# Reading a nanobody interface with a bacterial HIT-like protein

The target is a bacterial HIT-like protein. The site is a patch of loops and short helical stretches, mixing hydrophobic and charged side chains.

Target sequence: MSSIFTKIINGEIPSYKIYENEKVYAFLDIHPATRGHTLVVPKIEVDYFADVPADYATALMTAAQTISKALDQATGCKRTQLIIAGRDVPHTHIHLIPSENIGDIRTSDTLTFSDEEMEDIQEKIIAFL

Starting nanobody (VHH): EVQLVESGGGLVQPGGSLTLSCAASGFTFSDYTMAWYRQAPGKKRELVAYISPEGGTRYMKSVKGRFTISRDNAKNSVYLQMNSLRAEDTAVYYCAAWHLYTADLYWGQGTLVTVSS

This is the structural model for those sequences.
Amino acid sequence: MSSIFTKIINGEIPSYKIYENEKVYAFLDIHPATRGHTLVVPKIEVDYFADVPADYATALMTAAQTISKALDQATGCKRTQLIIAGRDVPHTHIHLIPSENIGDIRTSDTLTFSDEEMEDIQEKIIAFL
Amino acid sequence: EVQLVESGGGLVQPGGSLTLSCAASGFTFSDYTMAWYRQAPGKKRELVAYISPEGGTRYMKSVKGRFTISRDNAKNSVYLQMNSLRAEDTAVYYCAAWHLYTADLYWGQGTLVTVSS
Repeated sequence: MSSIFTKIINGEIPSYKIYENEKVYAFLDIHPATRGHTLVVPKIEVDYFADVPADYATALMTAAQTISKALDQATGCKRTQLIIAGRDVPHTHIHLIPSENIGDIRTSDTLTFSDEEMEDIQEKIIAFL
Repeated sequence: EVQLVESGGGLVQPGGSLTLSCAASGFTFSDYTMAWYRQAPGKKRELVAYISPEGGTRYMKSVKGRFTISRDNAKNSVYLQMNSLRAEDTAVYYCAAWHLYTADLYWGQGTLVTVSS
């Protein structure tokens, strides 16, 4: 059974897409820790980050760098923080969390945004890519 | 056994209204995102709207302001109120359900909505 992120990549389940290339798909987290919280995932289904093939790991980190700069510009945050935790979905994902404080990386304390608010930040991020 | 059973489809004139209902069983309804998709003849199935367990909603652009999705967790049901219907809304409407963590994706059998004079 494919992961929820594989279904998102394939278009079966909707997402607020931010970035895509041959190896990587990135989209907004719908349970964001902060406005603009983005997930960056490989287009192969590998649960544990340590098991990700080297070429995909390189593509993930390169995309994460590009997207983080766009997030900083789009949100005006002090710094986008990066976490790989990987407990809830068995598909490697990098959290990019626009942050003011170290503690903003707590993914258990989530916010709710309207569809319009999500589309707004999506458009702003894409404008800086 | 998971079941999603749609009802409320039918023939309606342009400008009219319909309410679609979907009754769900076989899973913990309150933990799932519920959605309506539609498929017109010769076209790809497309998302119409979804509603998360927390009540957050998303609509395709062509239906914003005309359609409203809602859920009743006590009745294990999701609804689509369709107002100001247009000919291009003619399609088979499918109820769907997915869970963020288990990757389950369930589909109903569909209910036909025809908008014509």

Every structure and change in binding described here is predicted, not measured. Numbering runs sequentially along each chain, without an antibody scheme, and residues belong to the binder unless marked as the target's. Each candidate is made from the best design so far, called the parent, and its substitutions carry forward only if it outranks that parent.

## 1. D104→I

D104, in CDR3, has no steady contact with the target. Is the nanobody a worse binder after D104→I?

Prediction: Yes, it binds worse, and no reliable bound arrangement emerges. Direct contacts do not explain this; the aspartate may help shape the loop.

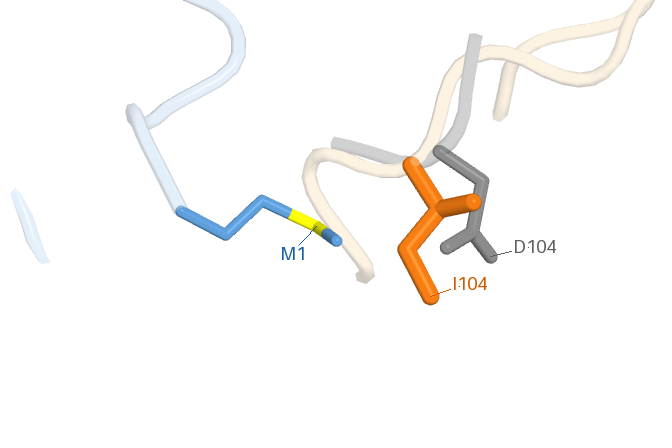
D104→I near target M1, with the old side chain gray, the new one orange and the target blue. Each close-up shows one of several predicted models, with close polar atoms joined by dashes; the text goes by what most predictions agree on, which may be fewer bonds.

## 2. L100→Y

L100, in CDR3, rests against target I30. Does L100→Y damage binding?

Prediction: It doesn't; binding improves. Y100 keeps target I30 and also reaches target I4, probably because its ring spans more of this hydrophobic surface. This candidate becomes the parent.

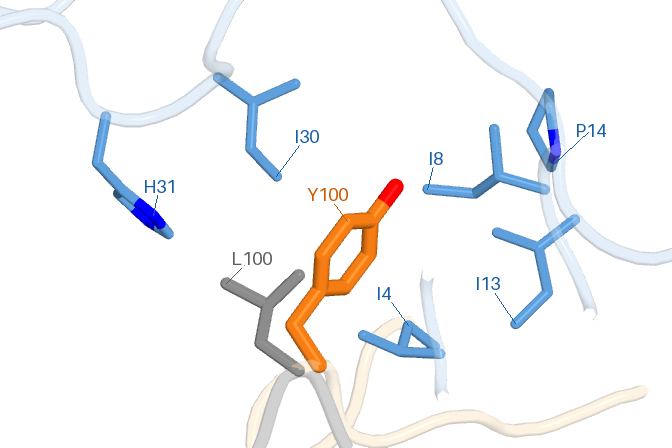
L100→Y among target I4, I8, I13, P14, I30 and H31.

## 3. T57→H and Y100→V

T57, in CDR2, grazes target D115, while Y100 lies against target I4 and I30. Are T57→H and Y100→V together deleterious?

Prediction: Yes, strongly deleterious, leaving the binder's placement uncertain. Valine may be too short to bridge the two isoleucines, though the histidine could also contribute.

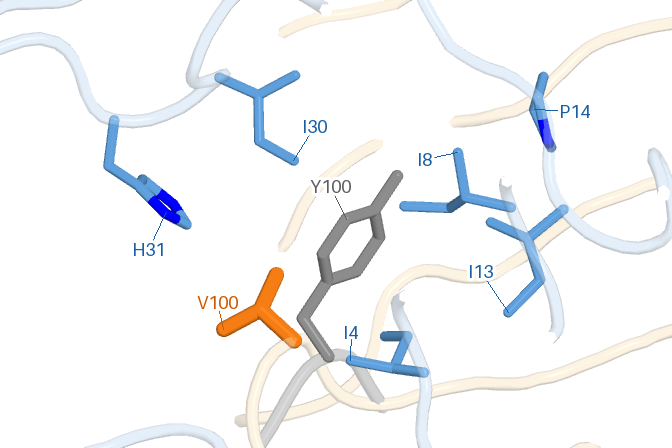
Y100→V with target I4, I8, I30 and H31.

## 4. R58→Y

R58, in CDR2, hydrogen-bonds to the backbone of target S15, lies against target Y16 and D115, and forms a salt bridge with that aspartate. Does R58→Y make a worse binder than the parent?

Prediction: Yes, far worse, with no dependable model of the complex. Tyrosine has no positive charge, so losing the salt bridge is a likely cause.

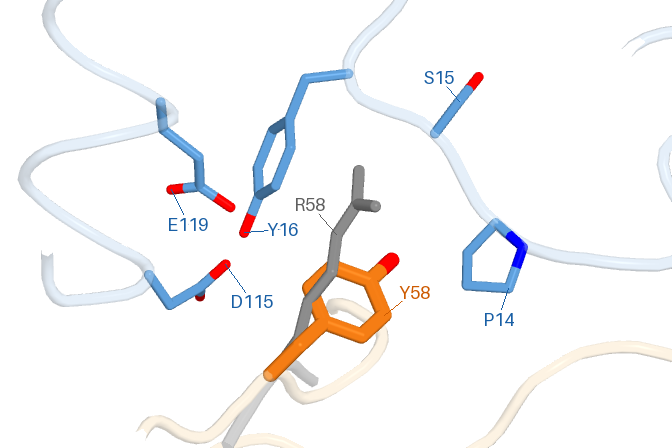
R58→Y beside target S15, Y16, D115 and E119.

## 5. R58→Q

The parent's R58 links target S15, Y16 and D115. Does R58→Q harm binding?

Prediction: It does; binding suffers greatly, and the binder cannot be placed with confidence. Glutamine can donate hydrogen bonds but is shorter and neutral, which suggests that polarity alone is insufficient here.

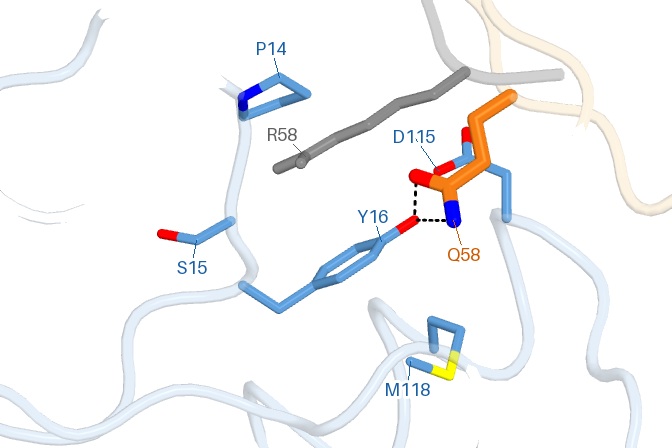
R58→Q beside target S15, Y16, D115 and M118.

## 6. R58→K

R58 offers both a charge to target D115 and a hydrogen bond to target S15. Is R58→K deleterious?

Prediction: Yes, deleterious, though less so than tyrosine or glutamine. K58 still lies against target Y16 and D115 and forms salt bridges with target D115 and E119. However, the backbone hydrogen bond disappears, and Y100 loses target I4. Charge seems to do part of the job, with arginine's branched guanidinium group supplying the rest.

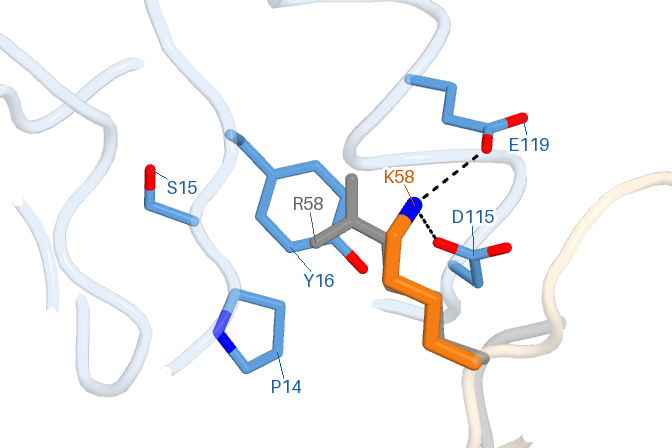
R58→K with target S15, Y16, D115 and E119.

## 7. R58→W and Y100→F

R58 engages target S15, Y16 and D115, and Y100 covers target I4 and I30. Is the nanobody a worse binder after R58→W and Y100→F?

Prediction: Yes, it binds far worse, and its position is unresolved. Removing arginine could account for this, judging by the single substitutions, so the result says little about phenylalanine.

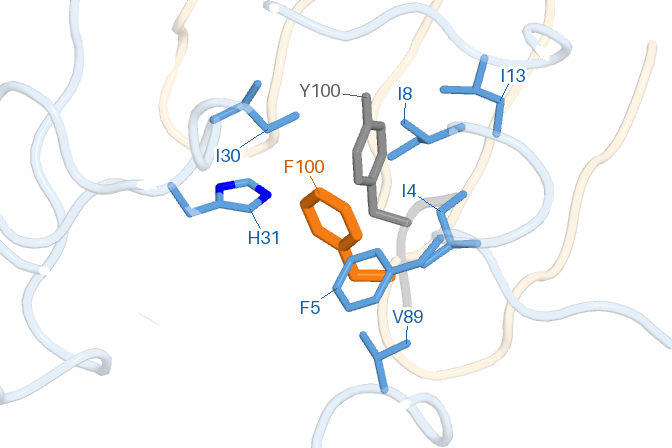
Y100→F among target I4, F5, I8, I30 and H31.

## 8. H99→T

H99, in CDR3, only brushes target I4. Does H99→T damage binding?

Prediction: It does; binding suffers. T99 makes the same glancing contact, but A103 no longer rests on target I4. The effect may be indirect, through the shape of CDR3.

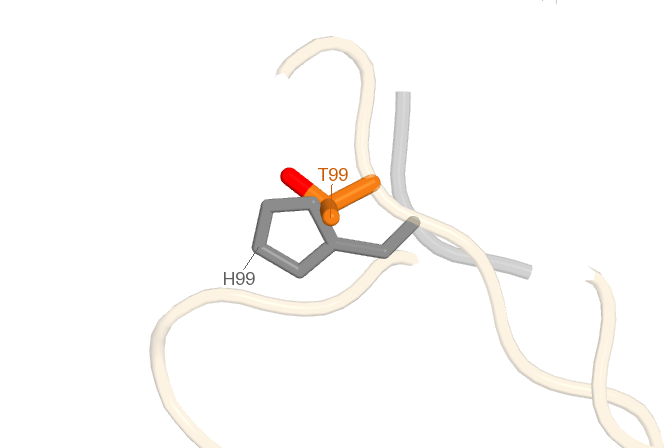
H99→T, with no target residue close enough to be drawn.

## 9. T57→S and L105→Y

T57 lightly touches target D115, and L105, in CDR3, leans on target K7. Is combining T57→S with L105→Y deleterious?

Prediction: Yes, severely so, and no convincing complex results. A rigid ring may fit poorly where leucine meets the lysine's hydrocarbon stem, but the two substitutions cannot be judged separately.

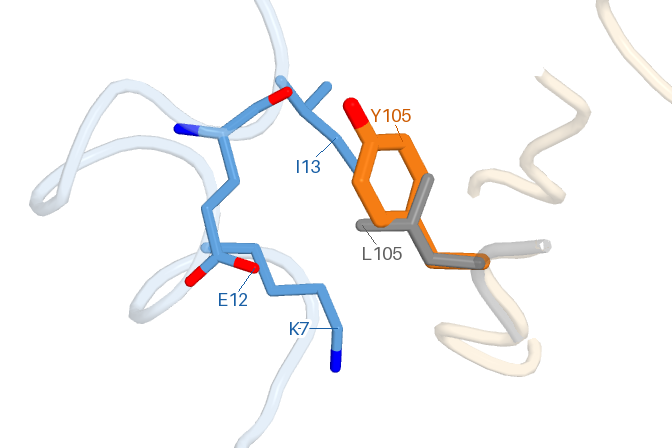
L105→Y near target K7, E12 and I13, with the candidate laid onto the parent's pose.

## 10. G56→N and Y100→W

G56, in CDR2, makes no lasting target contact, while Y100 meets target I4 and I30. Do G56→N and Y100→W make a worse binder than the parent?

Prediction: No, it binds better. W100 contacts target I4, I8, I30 and H31, whereas N56 just skims target T112 and F113. The broad indole ring is the likelier source of the gain, although neither substitution is tested alone. Both pass into the new parent.

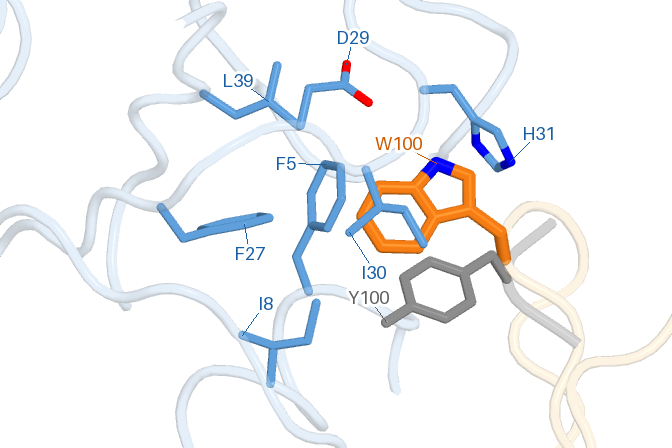
Y100→W among target F5, I8, F27, I30 and H31.

## 11. W98→F

W98, in CDR3, sits against target I13 and P14. Does W98→F impair binding?

Prediction: It does; binding suffers badly, with no trustworthy placement of the binder. The smaller ring probably covers too little of this nonpolar stretch.

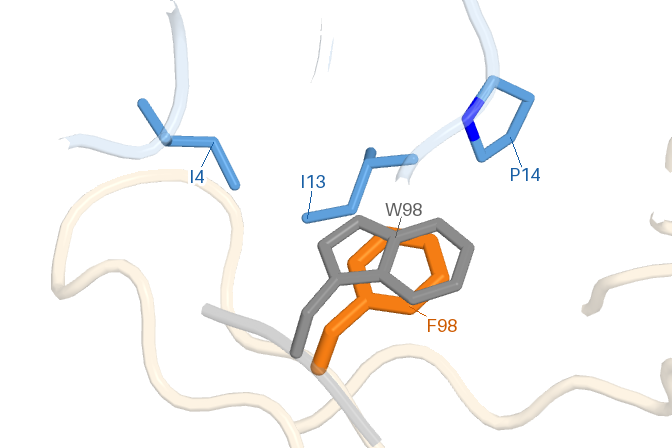
W98→F beside target I4, I13 and P14.

## 12. Y101→A and A103→T

In CDR3, Y101 lies against target D88. A103 contacts target S3 and I4, and its backbone hydrogen-bonds to target K7. Are Y101→A and A103→T together deleterious?

Prediction: Yes, highly deleterious, and the bound geometry is uncertain. Losing the tyrosine's surface, crowding the target with a branched threonine, or both could be responsible.

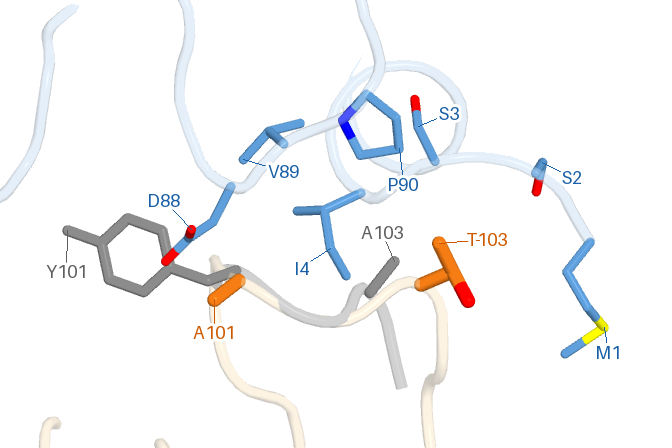
Y101→A and A103→T with target S3, I4, D88, V89 and P90.

## 13. R58→N and L105→M

R58 holds target S15, Y16 and D115, and L105 touches target K7. Is the nanobody a worse binder after R58→N and L105→M?

Prediction: Yes, it binds far worse, without a clear binding mode. Short, neutral asparagine fits the pattern of the other uncharged replacements for R58. Methionine's own effect remains unknown.

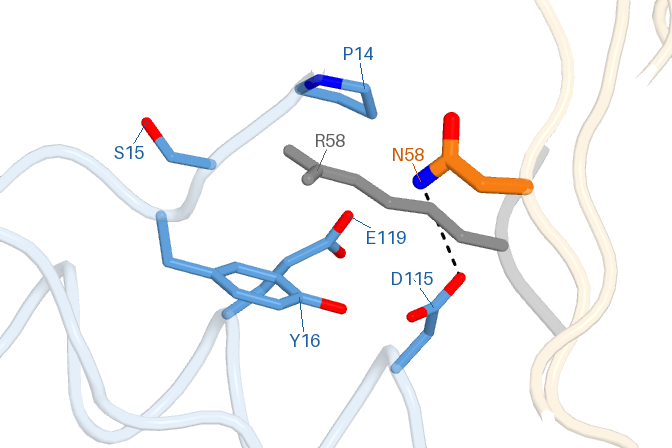
R58→N near target S15, Y16, D115 and E119.

## 14. Y50→V

Y50, in CDR2, rests on target P14. Does Y50→V damage binding?

Prediction: It does; binding suffers greatly, and the complex cannot be modelled reliably. Aromatic rings pair well with proline, and valine probably lacks the reach and flat face to do the same.

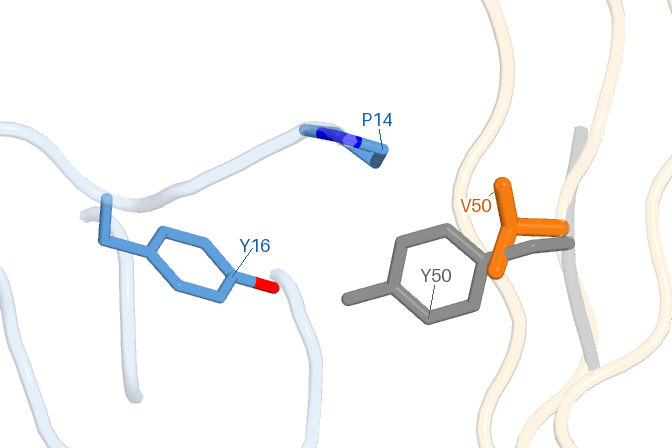
Y50→V beside target P14 and Y16.

## 15. H99→L

H99 has only marginal contact with target I4. Is H99→L deleterious?

Prediction: Yes, deleterious. L99 is just as peripheral, but other contacts shift. W100 and L105 gain target I13, while W100 loses target I8, A103 loses target S3, and framework K64 loses its salt bridge to target E119. As with threonine, the changes suggest that histidine helps position its neighbours.

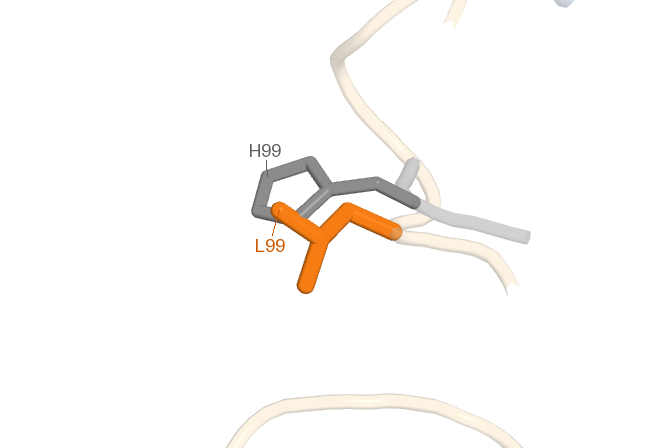
H99→L, with no target residue near enough to appear.

## 16. A103→G

A103 sits against target S3 and I4, with its backbone hydrogen-bonded to target K7. Does A103→G make a worse binder than the parent?

Prediction: No, it binds far better. G103 gives up alanine's packing but keeps the hydrogen bond, and W98 now reaches target I4. Removing the methyl group may give the loop the room or flexibility to settle more closely. This candidate becomes the parent.

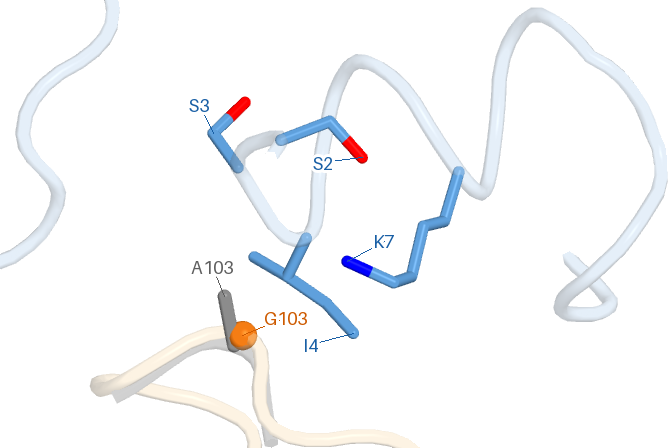
A103→G with target S2, S3, I4 and K7.

## 17. Y50→W

The parent's Y50 lies against target P14. Does Y50→W harm binding?

Prediction: It does; binding suffers severely. W50 keeps target P14 and adds target I30, so the contacts alone do not explain the loss. The larger ring may be hard to accommodate without strain.

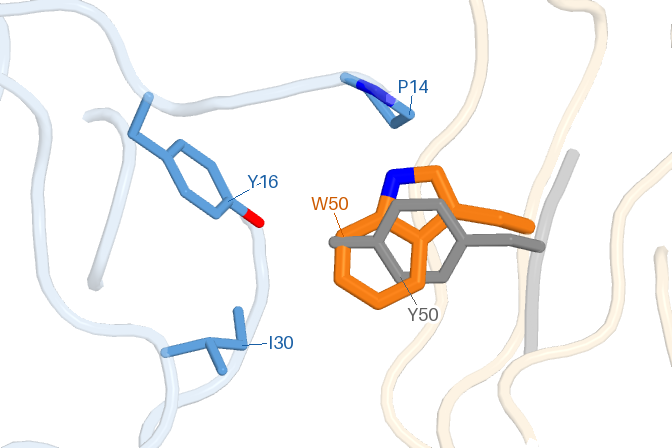
Y50→W near target P14, Y16 and I30.

## 18. W98→F

With G103 in the parent, W98 contacts target I4, I13 and P14. Is W98→F deleterious in this setting?

Prediction: Yes, strongly deleterious. F98 retains only target I13. The same outcome in two parents suggests that this position needs tryptophan's full breadth.

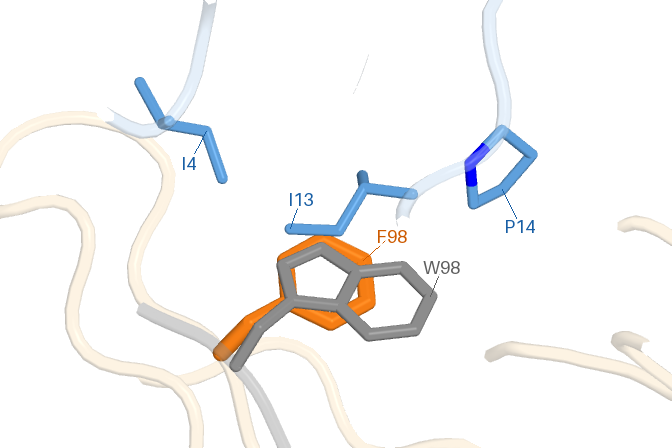
W98→F with target I4, I13 and P14.

## What the target wants from a binder

The best design overall is candidate 16, which differs from the start by G56→N, L100→W and A103→G. It is predicted to bind far better than the start, and its interface is modelled with confidence.

Final sequence: EVQLVESGGGLVQPGGSLTLSCAASGFTFSDYTMAWYRQAPGKKRELVAYISPEGNTRYMKSVKGRFTISRDNAKNSVYLQMNSLRAEDTAVYYCAAWHWYTGDLYWGQGTLVTVSS

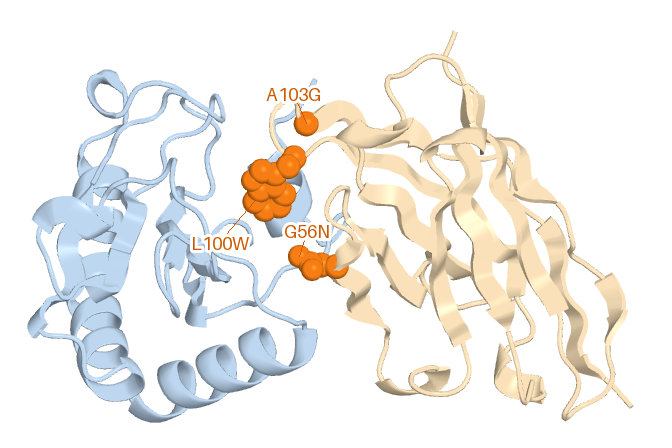
The whole final complex, with the target pale blue, the binder pale orange and the side chains that differ from the start as orange spheres.

The predictions favor broad aromatic side chains in CDR3 over the target's hydrophobic patch. In the final model, W98 covers target I4, I13 and P14, and W100 meets target I4, F5, I8, F27, I30 and H31. Glycine is preferred at 103, where the backbone supplies the hydrogen bond to target K7. In CDR2, tyrosine at 50 suits target P14, and arginine at 58 combines a salt bridge to target D115 with a hydrogen bond to the backbone of target S15.

Around this core, Y101 contacts target D88 and hydrogen-bonds to target H31, while L105 lies along target K7, E12 and I13. Both positions are changed only in pairs, so their individual needs are less certain, as is the value of N56. The framework adds contacts that no candidate tests: Y37 with the backbone of target E12, L47 with target P14, and K64 with target D115.

The predictions argue against replacing R58, especially with an uncharged residue, against shrinking W98, and against exchanging Y50 for either smaller valine or larger tryptophan. They also favor keeping H99 and D104, which may support the binding loop despite having little or no contact with the target.